The target is a DnaD N-terminal domain-containing protein: MRCSFTLNRTEYNVMIFMLKTDGIFSVSKISKTMKLDRTTVQKAIKNLVCKKLAKRRQKNLPNGGYTFFYEINNKKEIKNRMKEITYKWYKSVEKSIDNL

The starting design is an 84-residue minibinder: DEEFILELIRKLLRPFDSIPEKDVERAVSIARRVLERRRGSGDRRRAIEAAFSAIMSYLQSKLSEIDQAVLGVLFDQLKEALFQ

Predicted starting complex, target first:
Amino acid sequence: MRCSFTLNRTEYNVMIFMLKTDGIFSVSKISKTMKLDRTTVQKAIKNLVCKKLAKRRQKNLPNGGYTFFYEINNKKEIKNRMKEITYKWYKSVEKSIDNL
Amino acid sequence: DEEFILELIRKLLRPFDSIPEKDVERAVSIARRVLERRRGSGDRRRAIEAAFSAIMSYLQSKLSEIDQAVLGVLFDQLKEALFQ
């Protein structure tokens, strides 16, 4: 199955929600929390998994069925990278202020 | 106002080593065009969201998966800061 080449706004917003909120997520939880229909969330999550921005985990149900949960890949690395980029950005803005 | 936002975007993109300078300037140009097209709409928040979305679409092939997520989060934070 081929991934979409770009993230649309919904896919981006789902990714941001999952980054801001700790834990693993079902489609139902994301759908209810973000007030998006289930099909829209499923499509967004499928693309995030295909692009390796999220991963799927299977959980077996007591009655013998199963369900899927999702989480963001490399969350610790993403957070560390954000700190690095933010620091560089802050230093650049500070230098611009000093040159006033 | 628009030039200040564009400069913030330019400075935010520069720390990403994988983005050549010409693509930083192209991304800023894309954002400028989106903001100009939507001037007077009365929905400045949506205009900025549209500009960020266009930048991400343009730069996606030039960013690792981690940096796509990082830039996405940072754009969201910048948007929220602009509308505090």

The site is mostly helical, with hydrophobic target residues such as I16, L19, I78, M82 and I85 alongside the positively charged R9, K20 and R81. The binder meets it mainly through helix 4. All structures and binding effects described here are computed predictions, not laboratory measurements. Each mutant is built from the best design so far, the incumbent, and compared with it.

## Mutant 1

Binder helix 4 receives E to G at position 65, D to S at position 67 and A to S at position 69. Originally, E65 touches target K52, D67 forms a salt bridge with target R81, and A69 rests on target I78.

Predicted binding strength is far lower than for the incumbent, and no reliable pose emerges. Losing the salt bridge and weakening the helix are plausible causes.

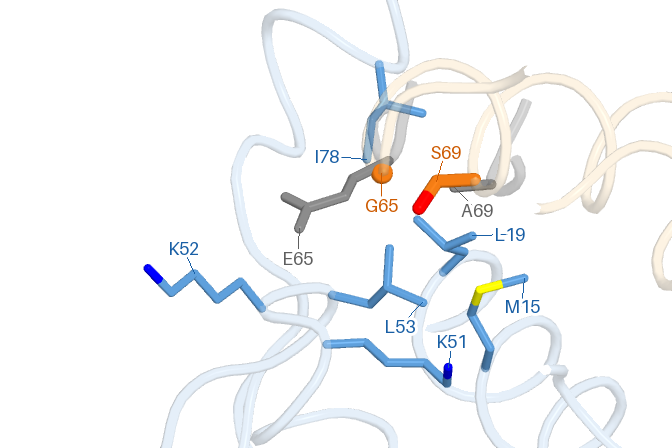
Binder E to G at position 65 and A to S at position 69, with old side chains gray, new ones orange, and target residues including K52 and I78 blue. Throughout, dashed lines are the polar contacts of just the one model drawn; a bond that most other predictions lack is treated as absent in the text.

## Mutant 2

The mutation is E to Y at position 65, where the glutamate touches target K52.

Placed in the incumbent, it leaves predicted binding about where it was and is not kept. The tyrosine lies against target K51 and K52, suggesting that negative charge is dispensable here.

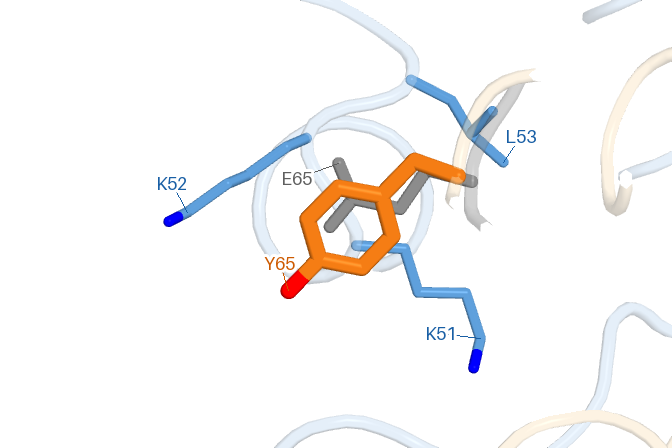
E to Y at position 65, with target K51, K52 and L53.

## Mutant 3

The same neighbor of target K52 changes from E to T at position 65.

In modelled binding, this mutant is essentially unchanged, so the incumbent stays. The threonine touches target L53. Elsewhere, target R9 loses its salt bridge with binder E49 and gains contact with binder S53. Position 65 appears to accept quite different side chains.

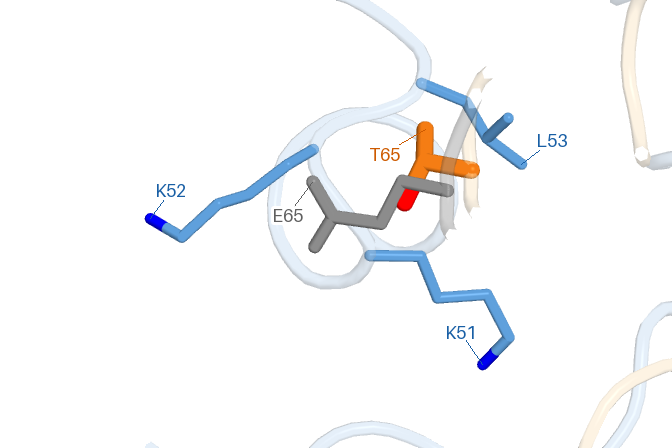
E to T at position 65, with target K51, K52 and L53.

## Mutant 4

This mutant combines K to Q at position 11, F to W at position 16, I to F at position 66 and L to W at position 74. Binder K11 grazes target W89, S92 and S96, while binder F16 and L74 touch target I85. Binder I66 nestles among target N74, E77, I78 and R81.

Computed binding strength falls far below the incumbent's, with no dependable pose. The larger aromatic side chains may overcrowd the interface.

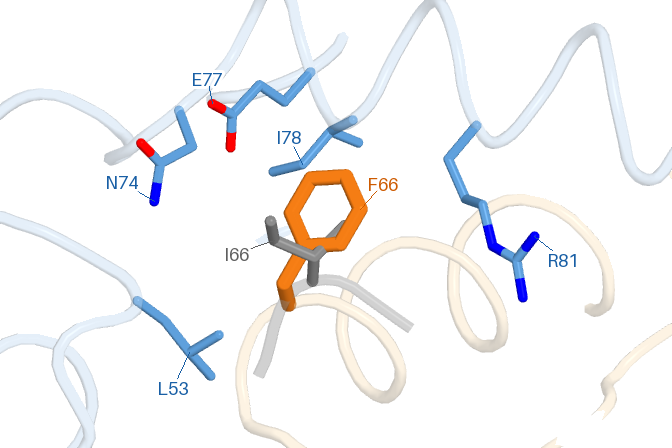
I to F at position 66, overlaid on the earlier pose, with target N74, E77, I78 and R81.

## Mutant 5

The mutations are E to L at position 49, A to E at position 50, I to L at position 66 and G to R at position 72. Binder E49 pairs with target R9, which binder A50 skims. Binder I66 sits by target I78 and its neighbors, and binder G72 brushes target Y12 and I16.

Together they shift predicted binding unfavorably. The pose is uncertain, but a lost salt bridge or crowding by the new arginine could contribute.

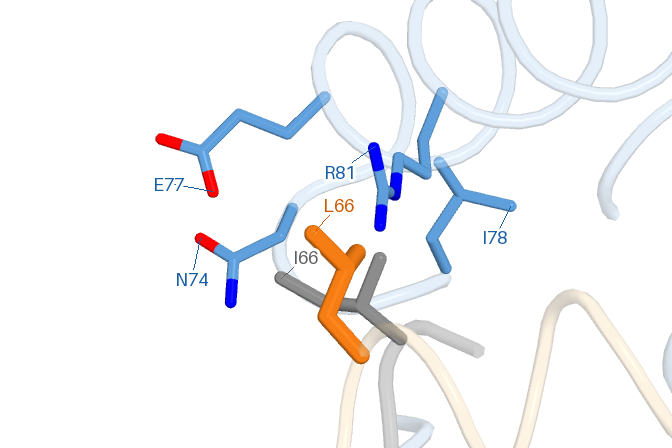
I to L at position 66, with target N74, E77, I78 and R81.

## Mutant 6

Helix 4 receives V to L at position 73, Q to M at position 77 and E to D at position 80. V73 contacts target L19 and M82, Q77 grazes target K20, and E80 has no consistent partner.

Predicted binding is improved, and this mutant becomes the incumbent. Binder L73 keeps both contacts and adds target I16, while binder L74 gains target M82. Binder M77 and D80 lightly touch target M82 and K20, respectively. Fuller hydrophobic packing probably helps, although no mutation is isolated.

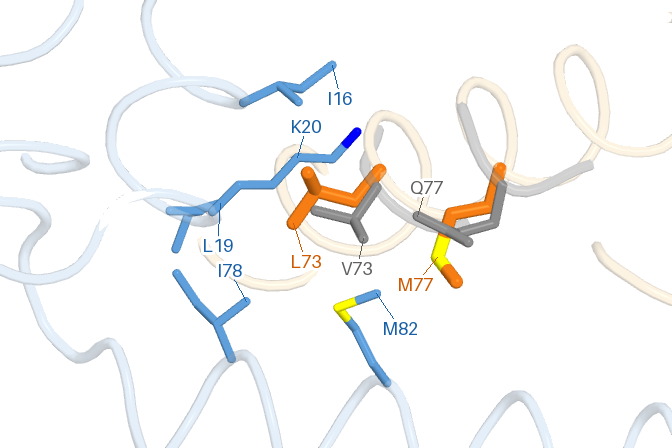
V to L at position 73 and Q to M at position 77, with target I16, L19, K20 and M82.

## Mutant 7

The mutation is S to L at position 53, a helix 3 site without steady target contact.

Predicted binding strength is higher than for the incumbent, so the leucine is carried forward. It settles against target R9 and Y12, probably because its longer, nonpolar side chain reaches surface that serine cannot. Binder S57 also gains contact with target T6, although helix 1 loses contacts with target W89 and S96.

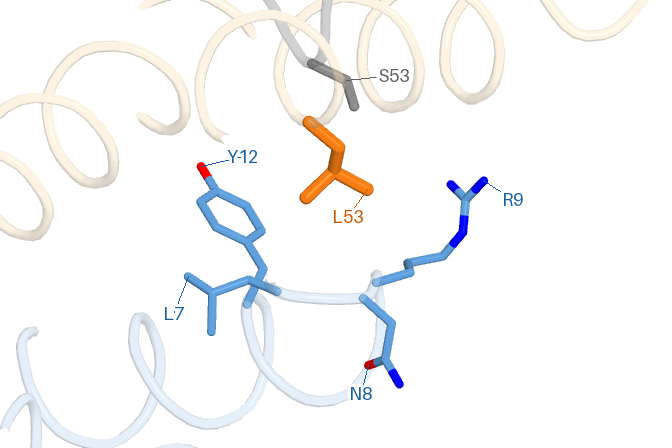
S to L at position 53, with target R9 and Y12.

## Mutant 8

Helix 1 receives K to P at position 11, where the lysine only brushes target W89.

This leaves computed binding roughly where it was, and the lysine stays. Proline makes the same faint contact. It often disrupts helices, but any such cost is not apparent here.

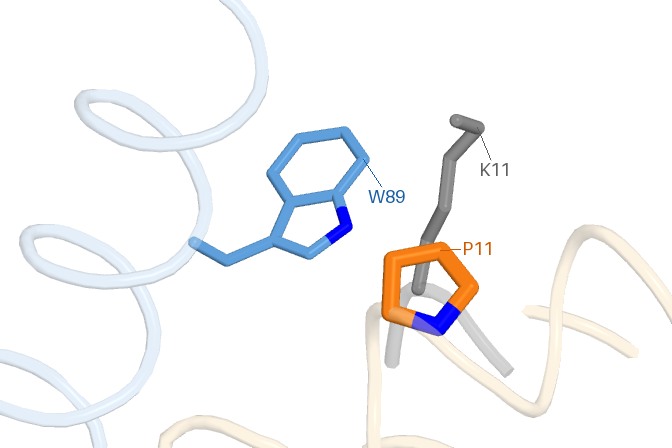
K to P at position 11, with target W89.

## Mutant 9

This mutant combines F to M at position 4, I to V at position 9, P to S at position 15 and Q to A at position 60. The first two sites lack steady target contacts. Binder P15 touches target I85 and K88, and binder Q60 hydrogen-bonds to the backbone of target F5.

Modelled binding is improved, and all four mutations are kept. Binder S15 contacts target K88 and W89 and hydrogen-bonds to the latter's backbone. Binder L8 gains a backbone hydrogen bond to target W89, and binder K11 meets target S92 and V93. Binder A60 makes only faint contacts, and M4 and V9 still make no steady ones. Helix 1 may sit better, but the serine cannot be credited alone.

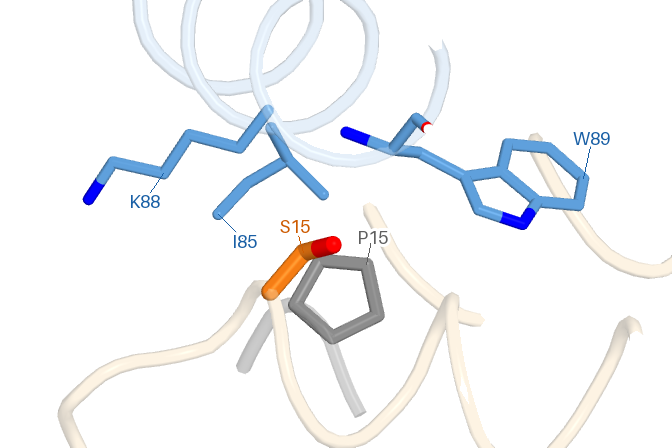
P to S at position 15, with target I85, K88 and W89.

## Mutant 10

The mutations are S to W at position 15, D to W at position 67, V to Y at position 70 and D to W at position 80. The serine engages target K88 and W89, the aspartates pair with target R81 and K20, and the valine fits among target I78, R81, M82 and I85.

Expected binding strength is far lower than for the incumbent, and the binder cannot be confidently placed. The large rings probably clash, and they cannot replace the salt bridges.

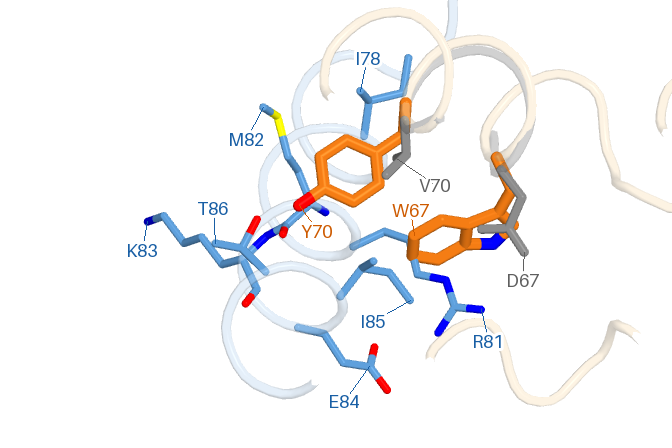
V to Y at position 70 and D to W at position 67, overlaid on the earlier pose, with target I78, R81, M82 and I85.

## Mutant 11

Here the binder receives D to S at position 1, M to Q at position 56 and K to L at position 79. None of the old residues steadily touches the target.

The combination shifts predicted binding unfavorably. Of the new residues, only Q56 makes contact, hydrogen-bonding to target Y12. Binder L53 loses that tyrosine and binder V70 loses target I85, so lost packing may outweigh the new bond.

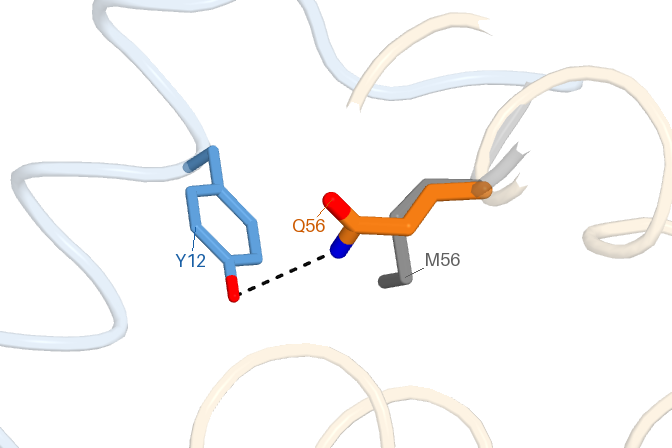
M to Q at position 56, with target Y12.

## Mutant 12

The mutations are K to Q at position 11, S to T at position 41, E to T at position 65 and D to N at position 76. Binder K11 touches target S92 and V93 and hydrogen-bonds to target S96. Binder S41 has no steady partner, E65 now touches target L53, and D76 contacts target I16 and pairs with target K20.

Computed binding is impaired. The glutamine retains only target S92, and the threonines leave their positions' contacts unchanged. The asparagine loses the salt bridge, though it gains a backbone hydrogen bond to target Y12. The losses at positions 11 and 76 are the likeliest causes.

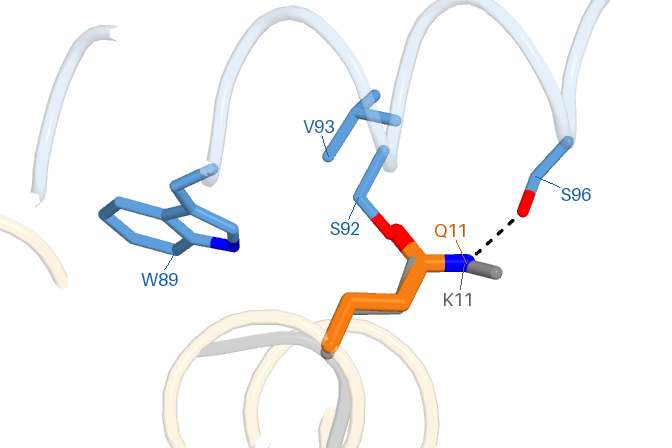
K to Q at position 11, with target S92, V93 and S96.

## Mutant 13

This mutant combines D to S at position 1, K to G at position 11, L to D at position 53 and I to D at position 66. Position 1 has no steady contact. The lysine meets target S92, V93 and S96, the leucine target R9 and Y12, and the isoleucine target N74, E77, I78 and R81.

Predicted binding strength drops far below the incumbent's. Binder G11 merely grazes target W89, D53 disengages, and D66 keeps only target I78. Short, charged aspartates seem poor substitutes for hydrophobic packing, even near arginines.

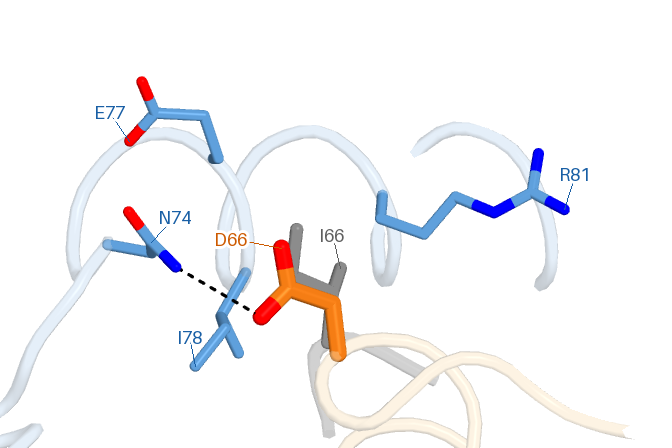
I to D at position 66, with target N74, E77, I78 and R81.

## Mutant 14

M to Q at position 56 now appears alone, replacing a methionine without steady target contact.

It shifts modelled binding very unfavorably. The glutamine touches target Y12, while binder L53 loses that contact and binder S57 loses target T6. Methionine may therefore support the interface indirectly by positioning helix 3. The contacts do not explain why mutant 11 suffers less.

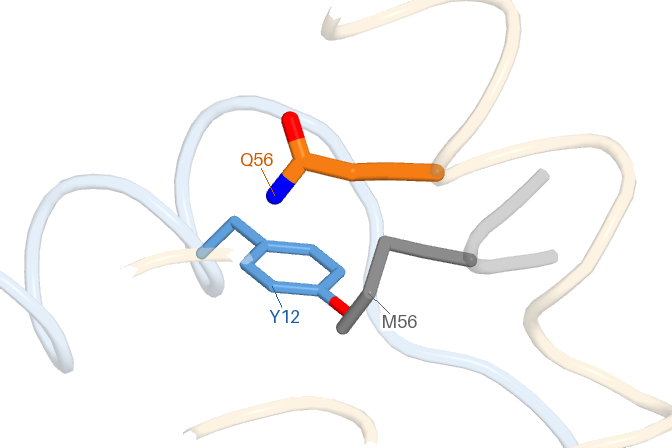
M to Q at position 56, beside target Y12.

## Mutant 15

Helix 3 receives R to P at position 44, A to I at position 50 and M to Q at position 56, all at sites lacking consistent target contacts.

Predicted binding is severely impaired. Binder Q56 hydrogen-bonds to target Y12, but binder L53 and S57 lose their packing. The glutamine could account for this, and proline may add helical strain.

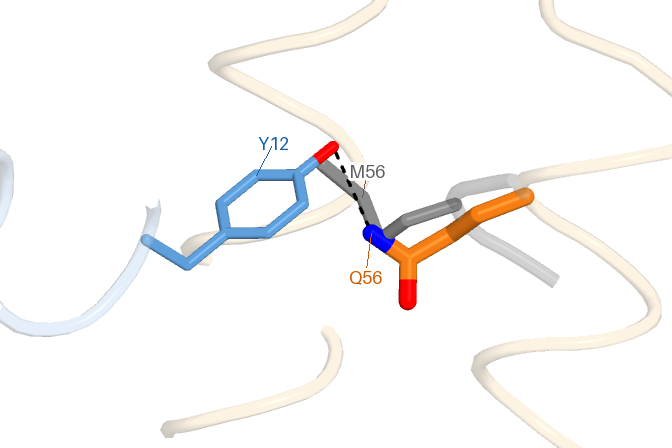
M to Q at position 56, shown with target Y12.

## Mutant 16

The mutations are K to F at position 11, L to Y at position 74, D to W at position 76 and M to L at position 77. The lysine engages target S92, V93 and S96, the leucine target M82 and I85, the aspartate target I16 and K20, and the methionine target M82.

Computed binding strength is far lower than for the incumbent, and the pose shifts. Binder F11 keeps its neighbors without the hydrogen bond, while Y74 gains hydrogen bonds to target T86 and the backbone of target M82. Binder W76 and L77 now meet target Y12. These gains apparently cannot offset the lost salt bridges at binder positions 49 and 76 and the lost packing of binder L53 against target R9.

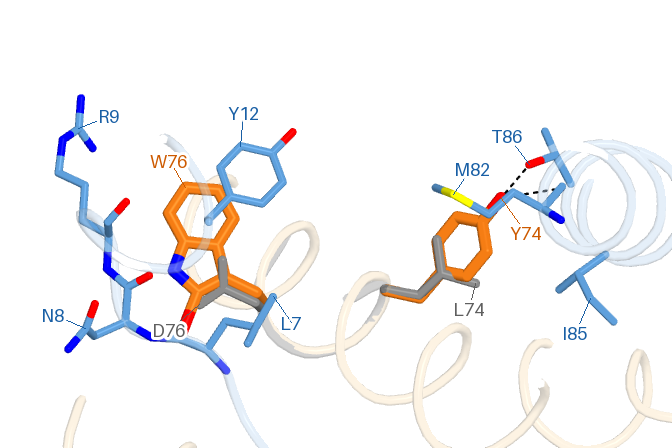
L to Y at position 74 and D to W at position 76, with the old binder overlaid on the new pose, near target R9, Y12, M82 and T86.

## What the target wants

Mutant 9, which also carries the mutations of mutants 6 and 7, is the best design and is predicted to bind far better than the start: DEEMILELVRKLLRSFDSIPEKDVERAVSIARRVLERRRGSGDRRRAIEAAFLAIMSYLASKLSEIDQAVLGLLFDMLKDALFQ

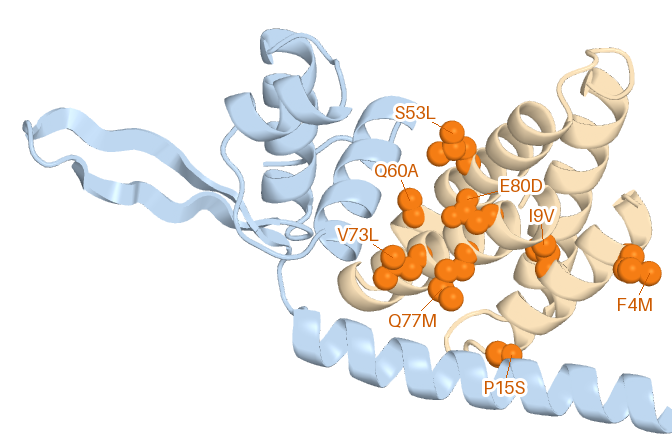
The final complex, with the target pale blue, the binder pale orange and side chains that differ from the start as orange spheres.

The predictions favor a binder whose helix 4 presents nonaromatic hydrophobic side chains: I66, V70, L73, L74 and M77. Around them, binder E49 pairs with target R9, binder D17 and D67 with target R81, and binder D76 and D80 with target K20. On helix 3, single mutations support leucine at position 53 and keeping methionine at position 56. On helix 1, S15 and K11 appear to suit the target surface from K88 to S96, though that evidence comes from combined mutations.

Position 65 tolerates glutamate, tyrosine or threonine. The predictions disfavor glutamine at position 56 and combinations that crowd the interface with aromatic rings, remove its salt bridges or replace its hydrophobic residues with aspartate.